The site addressed here, on an Hpt domain-containing protein from an uncultured Desulfovibrio sp., is a mostly helical surface where nonpolar side chains lie among charged and polar ones. A binder must bury the former without leaving the latter cut off from both water and a partner. The binder is a nanobody (VHH), numbered sequentially along its chain rather than by an antibody scheme. However reasonable they look, all structures and binding effects described here are computed, and none has been measured.

Target sequence: MGEHFLDVKEALPRVGGNETLYRKLLGTFMEDERETAVQVEGALRNDDRDTAWKLVHNLKGAAANLGAKPLASAAFELEMAIRAGADTAALLGRFSRTLTDTLVAMATYRSA

Starting nanobody: EVQLVESGGGLVQAGGSLRLSCVASGIISSGHVMAWYRQPPGNERDWVATIEGGDPDYADSVKGRFTVSRDNAKNTLYLQMNSLEPEDTATYYCWDFRHQIWGQGTLVTVSS

Folding the sequences together gives this model.
């Protein structure tokens, strides 16, 4: 279940197999990104596409590094739509749901 | 935008010491996660050390010989490398987690 949202096996080699460091990075990500979907929505509502893009772009990189592949994919699609000036409503919804599920998977892994 | 530039690499005899520097353009906060990686010739990039808010962590192969630290006033991450061995020969890279950026690398060669 959580394995779908967080591919730990793929990510661990990037931190030398150090699970303690990996758990610290997950915590940093959760703290930094907990409100990101709301922040992106607010930026888009205010026609601040630069802020929205930067938020999604930074999240995408960190998510990919940590093995959060569905979230990285949702972020990629959303950032491309933002940059192109395309409609973002459906992609933001998918991004928001995927972020929520990913944060739960990260919290579960950290607690184990 | 944050950019990272490493320096301090060179040729050193086994048993010697080097201090690497990584200067960041942009803001480095005390809670910011930064790391050192190295790429030995013909091999993949391996994790060396990480620092978060003054809390360092090290790969087993360098524990007790390498020390990571940072000077926030100078926006600089350091790697003090002591008791160098030929297997420490590599290009050393600075990495910033939040922005997912790498420096260009600095070559360290340890001769017998």
């Amino acid at each position: 279940m959580g394995e779908h949202f967080l591919d730990v096996k793929e990510a661990l080699p990037r931190v030398g197999g150090n699970e303690t460091l990996y758990r610290k990075l997950l915590g940093t990500f959760m703290e930094d990104e907990r409100e990101t979907a709301v922040q992106v929505e607010g930026a888009l509502r205010n026609d601040d596409r630069d802020t929205a893009w930067k938020l999604v772009h930074n999240l995408k990189g960190a998510a990919a590094n940590l093995g959060a592949k569905p979230l990285a994919s949702a972020a990629f699609e959303l950032e491309m739509a933002i940059r192109a000036g395309a409609d973002t409503a459906a992609l933001l919804g998918r991004f928001s749901r995927t972020l929520t599920d990913t944060l739960v998977a990260m919290a579960t892994y950290r607690s184990a | 935008e944050v950019q990272l530039v490493e320096s301090g690499g060179g040729l050193v005899q086994a048993g010697g010491s080097l201090r690497l520097s990584c200067v960041a353009s942009g803001i480095i906060s005390s809670g910011h996660v930064m790391a050192w990686y190295r790429q030995p010739p013909g091999n993949e990039r391996d994790w060396v050390a990480t620092i978060e808010g003054g809390d360092p962590d090290y790969a087993d192969s360098v524990k007790g010989r390498f020390t990571v630290s940072r000077d926030n006033a100078k926006n600089t991450l350091y790697l003090q490398m002591n008791s160098l061995e030929p297997e420490d020969t590599a290009t050393y890279y600075c990495w910033d987690f939040r922005h997912q950026i790498w420096g260009q690398g600095t070559l360290v060669t340890v001769s017998s």

In the starting model, the binder's framework Y37 hydrogen-bonds to the backbone of target R14, and W47 lies against target V15, G16, N18 and L21. V33 in CDR1 rests on target L25. In CDR2, T50 touches target L21, E52 hydrogen-bonds to T28, and D55 forms a salt bridge with K24. In CDR3, F97 contacts target L25, T28, A62 and L66, R98 pairs with D32, and Q100 lies over G61, A62 and N65.

Each mutant is built on and compared with the reference, the best design so far, which is initially the starting nanobody. All changes are in the binder.

## Mutant 1

D55S/Q100S gives a predicted loss. In the reference, D55 pairs with target K24 and Q100 covers target G61, A62 and N65. Serine lacks the charge of one and the reach of the other, so either change could matter. The mutant has no reliable bound model, and the starting design remains the reference.

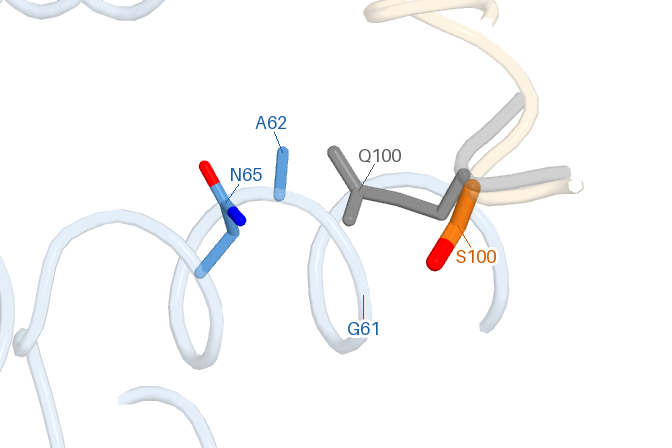
Q100S overlaid on the reference pose near target G61, A62 and N65, with the old side chain in gray, the new one in orange and target residues in blue. Each close-up shows one of several predicted models, with close polar atoms joined by dashes; a bond that most other predictions lack is treated as absent in the text.

## Mutant 2

With D57E/R98N/Q100L, computed binding goes down sharply. D57 in CDR2 only grazes target N18 and L21, whereas R98 and Q100 make established CDR3 contacts. Asparagine cannot reproduce the salt bridge from R98 to target D32, and leucine removes a polar group beside target N65. These are possible causes only, since the mutant cannot be placed with confidence.

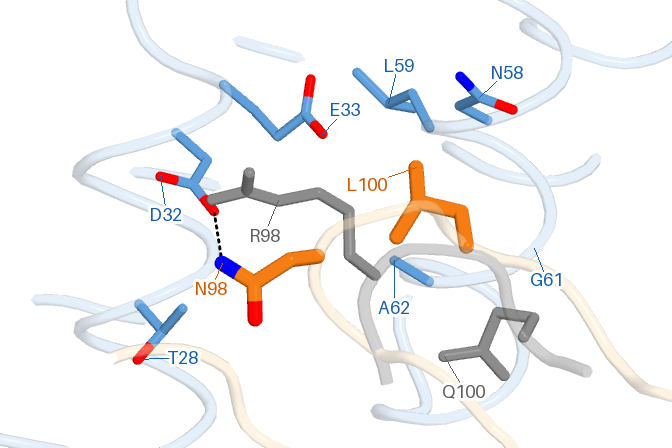
Q100L and R98N, shown with target residues including D32, N58, G61 and A62.

## Mutant 3

V33L/R98E produces a large predicted loss. Leucine alters the shape of the side chain resting on target L25, while glutamate puts a negative charge where arginine paired with target D32. Repulsion is a reasonable inference, but no dependable pose emerges and the two changes are not separated.

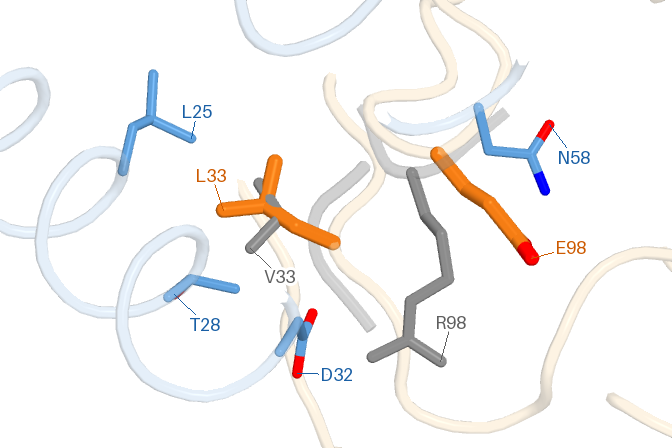
V33L and R98E with target L25, T28, D32 and N58.

## Mutant 4

For V33I/E52F, computed binding goes up. Isoleucine keeps the branched shape of valine and its contact with target L25, and extends to target T28. F52 gives up the glutamate's hydrogen bond to T28 and lies against target K24, whose long hydrocarbon stem can support a ring. Broader nonpolar contact probably outweighs the lost bond, though the share of each change is unknown. Both carry forward into the new reference.

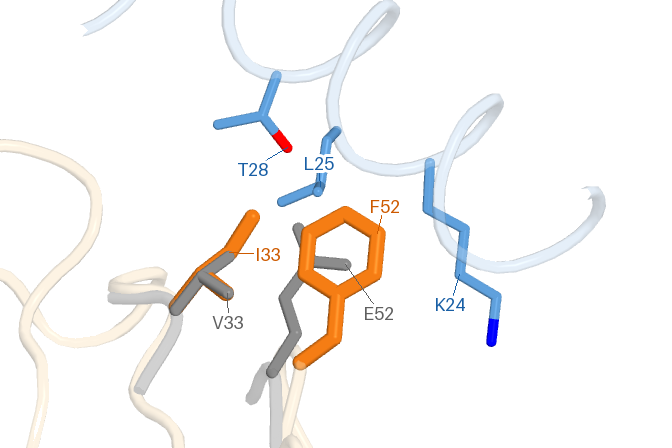
V33I and E52F beside target K24, L25 and T28.

## Mutant 5

F52Y/W95L leads to a predicted loss. Y52 stays against target K24 and adds a hydrogen bond to target T28, while position 95 in CDR3 only brushes target N65 with either side chain. Elsewhere, binder W47 and R98 pick up contacts with target G16 and D32, respectively, and F97 loses target T28. The contacts offer no clear explanation, but an added hydrogen bond evidently does not guarantee a predicted gain.

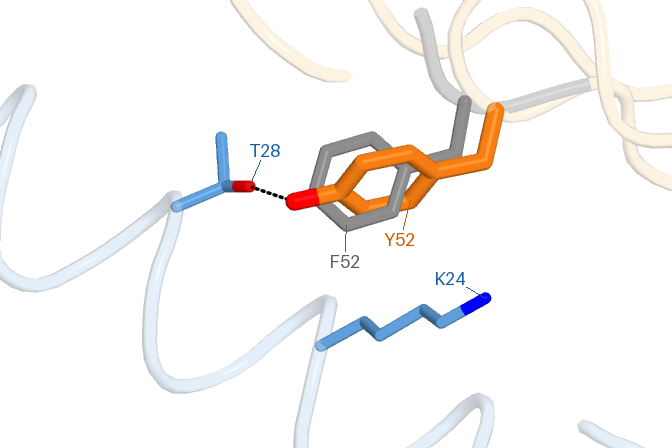
F52Y with target K24 and T28.

## Mutant 6

Computed binding goes down with F52H/D57T. In this reference, F52 rests on target K24 and D57 forms a salt bridge with the same lysine. Histidine is smaller and more polar than phenylalanine, and threonine is uncharged, so both interactions may suffer. The mutant's own contacts are unknown because its pose is uncertain.

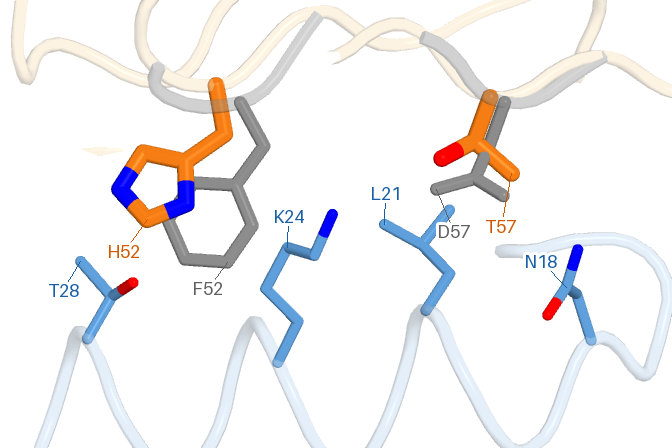
F52H and D57T near target N18, L21, K24 and T28.

## Mutant 7

D57N/R98Y results in a large predicted loss, with no trustworthy model of the complex. Asparagine keeps the size of D57 but not the charge that pairs with target K24. R98 makes only marginal contact with target D32 and N58 in this reference, so a broken salt bridge at that position is not the explanation. The tyrosine ring may instead be hard to accommodate.

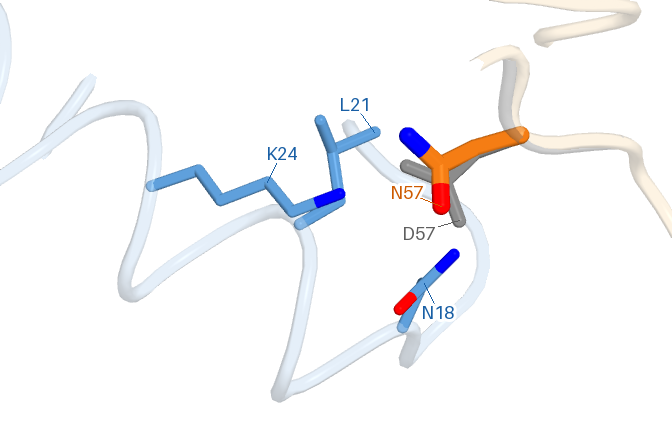
D57N overlaid on the reference pose, with target N18, L21 and K24.

## Mutant 8

I33V/F52D sends computed binding down by a wide margin. The mutant shortens the side chain touching target L25 and T28 and replaces the ring on target K24 with a carboxylate. An acid near lysine might seem suitable, yet no convincing pose is found. The result is consistent with mutant 4 in suggesting that this patch favors nonpolar bulk.

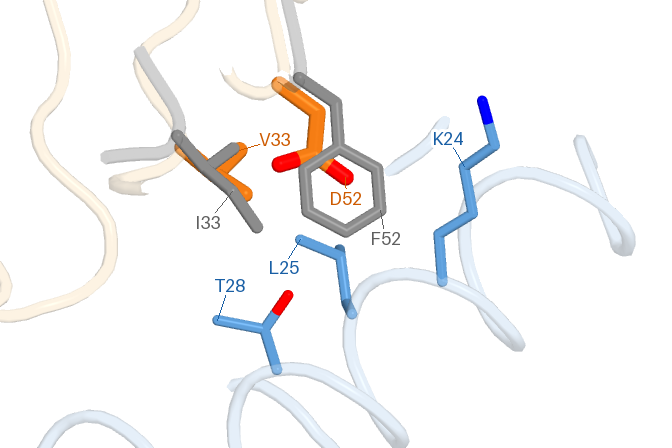
I33V and F52D with target K24, L25 and T28.

## Mutant 9

H32A/D57F/Q100D yields a predicted gain. F57 trades a salt bridge with target K24 for packing against both K24 and L21. D100 keeps the hydrogen bond to target N65 and the contact with G61, but no longer reaches A62. Binder position 32, in CDR1, has no stable target contact before or after.

Nearby, binder W47 gains contact with target G16, F52 with L25 and W95 with N65, while F97 loses T28. A wider nonpolar surface over target L21, K24 and L25 is a plausible cause, although no change is isolated. This mutant becomes the reference.

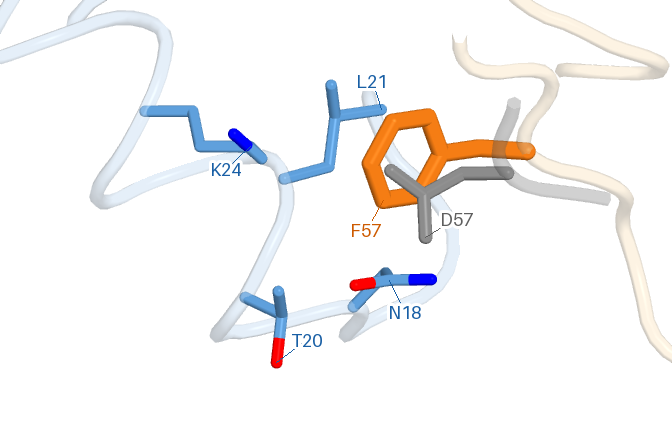
D57F with target N18, T20, L21 and K24.

## Mutant 10

A large predicted loss follows from F57L/F97Y. Leucine removes the flat ring covering target L21 and K24. Tyrosine adds a hydroxyl to the ring that sits among target L25, A62 and L66, whose side chains offer it no hydrogen-bond partner. Either could be costly, and the bound arrangement is too uncertain to decide between them.

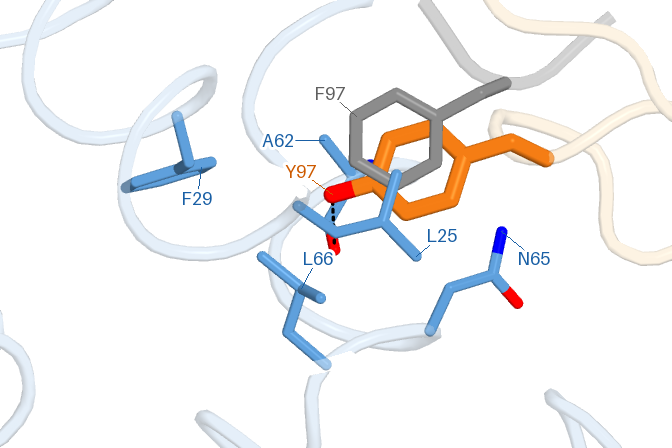
F97Y among target L25, F29, A62, N65 and L66.

## Mutant 11

With F97Y/R98G/D100I, computed binding goes down. Y97 retains target L25 and A62 but loses L66, which suggests that the hydroxyl hinders seating of the ring. R98 forms salt bridges with target D32 and E33 in this reference, whereas G98 only skims target G61 and A62. I100 still touches G61, but its side chain cannot hydrogen-bond to target N65. Each change thus gives up an interaction.

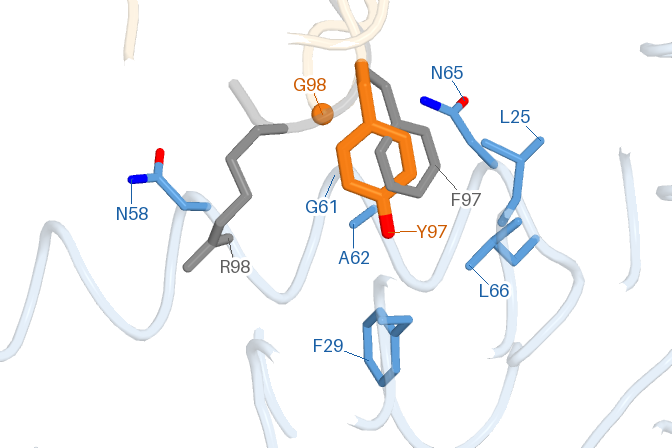
F97Y and R98G, shown with target residues including L25, G61, A62 and L66.

## Mutant 12

S29F/M34L brings a predicted gain. Neither CDR1 position has a persistent target contact, before or after the change. The only added contact is between binder F57 and target T20. An indirect effect on loop shape or internal packing is possible, but the contacts do not establish a mechanism. Both changes are kept in the reference.

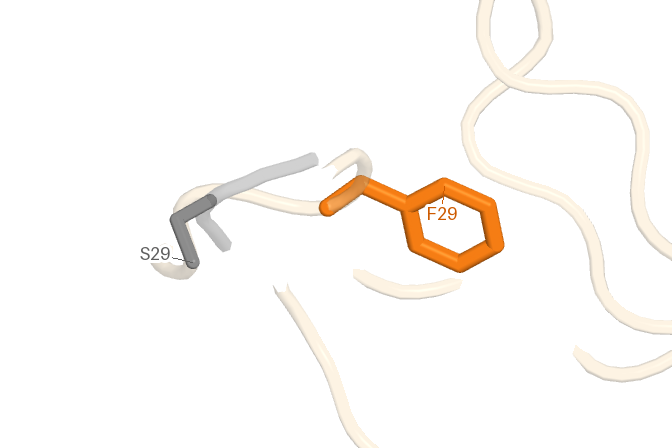
S29F in the binder, with no target residue close enough to be drawn.

## Mutant 13

Computed binding goes down steeply for F52D/F57D. In the reference, F52 covers target K24, L25 and T28, and F57 covers target T20, L21 and K24. D52 is left with a faint contact to T28. D57 keeps L21 and restores a salt bridge to K24, but loses T20. The recovered ion pair apparently cannot compensate for the surface that the rings buried.

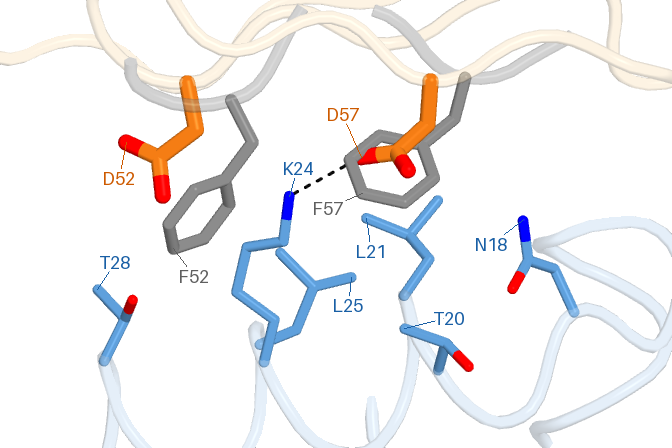
F52D and F57D along target N18, T20, L21, K24, L25 and T28.

## Mutant 14

F57Y/D100L incurs a large predicted loss. Y57 remains on target L21 and K24 and adds a hydrogen bond to K24, but no longer contacts T20. L100 keeps target G61 and forfeits the hydrogen bond to N65. Either lost interaction could contribute. As in mutant 5, a new hydrogen bond from tyrosine is not enough to offset the other effects.

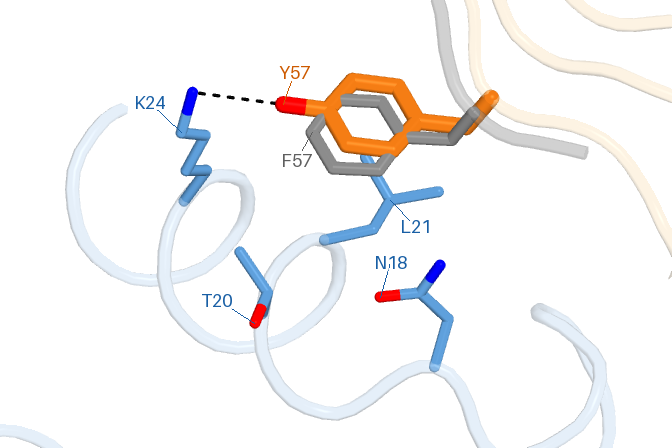
F57Y with target N18, T20, L21 and K24.

## Mutant 15

Under R98H/D100N, computed binding goes down markedly. H98 touches target T28 and hydrogen-bonds to target D32, in place of the arginine's salt bridge. N100 preserves both the contact with target G61 and the hydrogen bond to N65. The visible difference points to the lost ion pair, since histidine is mostly neutral, but removal of the charge at position 100 may also matter.

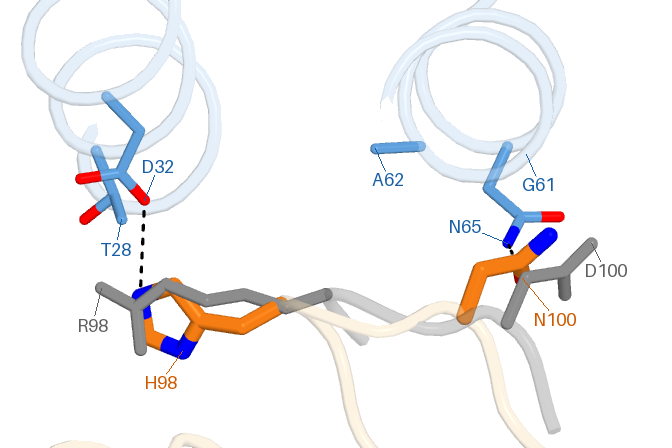
R98H and D100N with target T28, D32, G61, A62 and N65.

## Mutant 16

I33Y/T50L/D100I gives a large predicted loss and cannot be positioned reliably on the target. In the reference, I33 fits against target L25 and T28, and T50 against target L21. Larger side chains may crowd these sites, while isoleucine at position 100 lacks the group that hydrogen-bonds to target N65. The reference is unchanged.

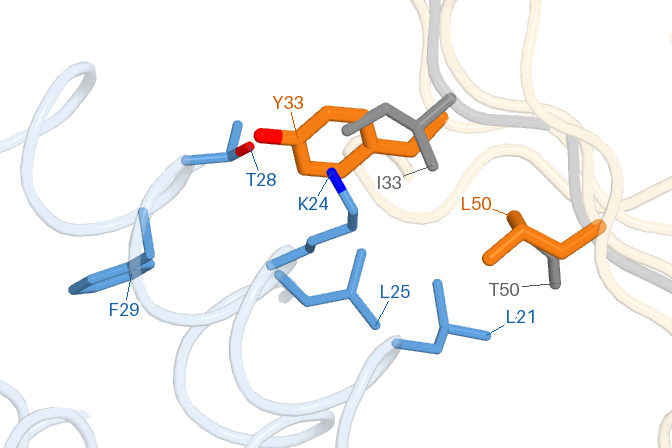
I33Y and T50L overlaid on the reference pose, with target L21, K24, L25, T28 and F29.

## What the predictions favor

The best design is mutant 12, which carries S29F/H32A/V33I/M34L/E52F/D57F/Q100D relative to the start. It shows a large predicted gain over the starting nanobody, and its interface is modelled with confidence.

Final nanobody: EVQLVESGGGLVQAGGSLRLSCVASGIIFSGAILAWYRQPPGNERDWVATIFGGDPFYADSVKGRFTVSRDNAKNTLYLQMNSLEPEDTATYYCWDFRHDIWGQGTLVTVSS

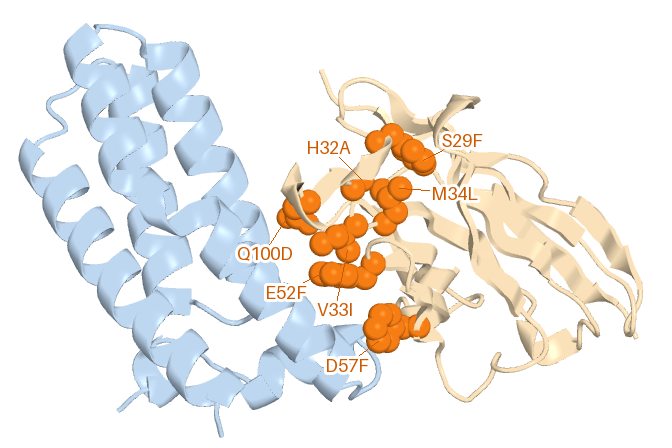
The final complex, with the target in pale blue, the binder in pale orange and side chains that differ from the start as orange spheres.

The predictions favor broad, largely nonpolar coverage of the target helix bearing T20, L21, K24, L25 and T28. Phenylalanines at binder positions 52 and 57 supply much of it, supported by the compact I33 and T50, while F97 spans target L25, A62 and L66. Target K24 serves both as a packing surface and as the salt-bridge partner of binder D55.

Around this core, the models favor arginine at binder position 98 facing target D32, and a short hydrogen-bonding side chain such as D100 at target N65, which binder W95 also touches. Framework Y37 and W47 contact the target near R14 to L21, but are never varied. Binder A32, F29 and L34 accompany predicted gains without direct contact.

Because every mutant combines changes, the cautions apply to patterns rather than single residues. The predictions disfavor mutants that exchange the interface phenylalanines for acids or tyrosine, replace R98, put serine or an aliphatic side chain at position 100, or crowd positions 33 and 50. Extra polar bonds are not expected to repay lost packing at this site.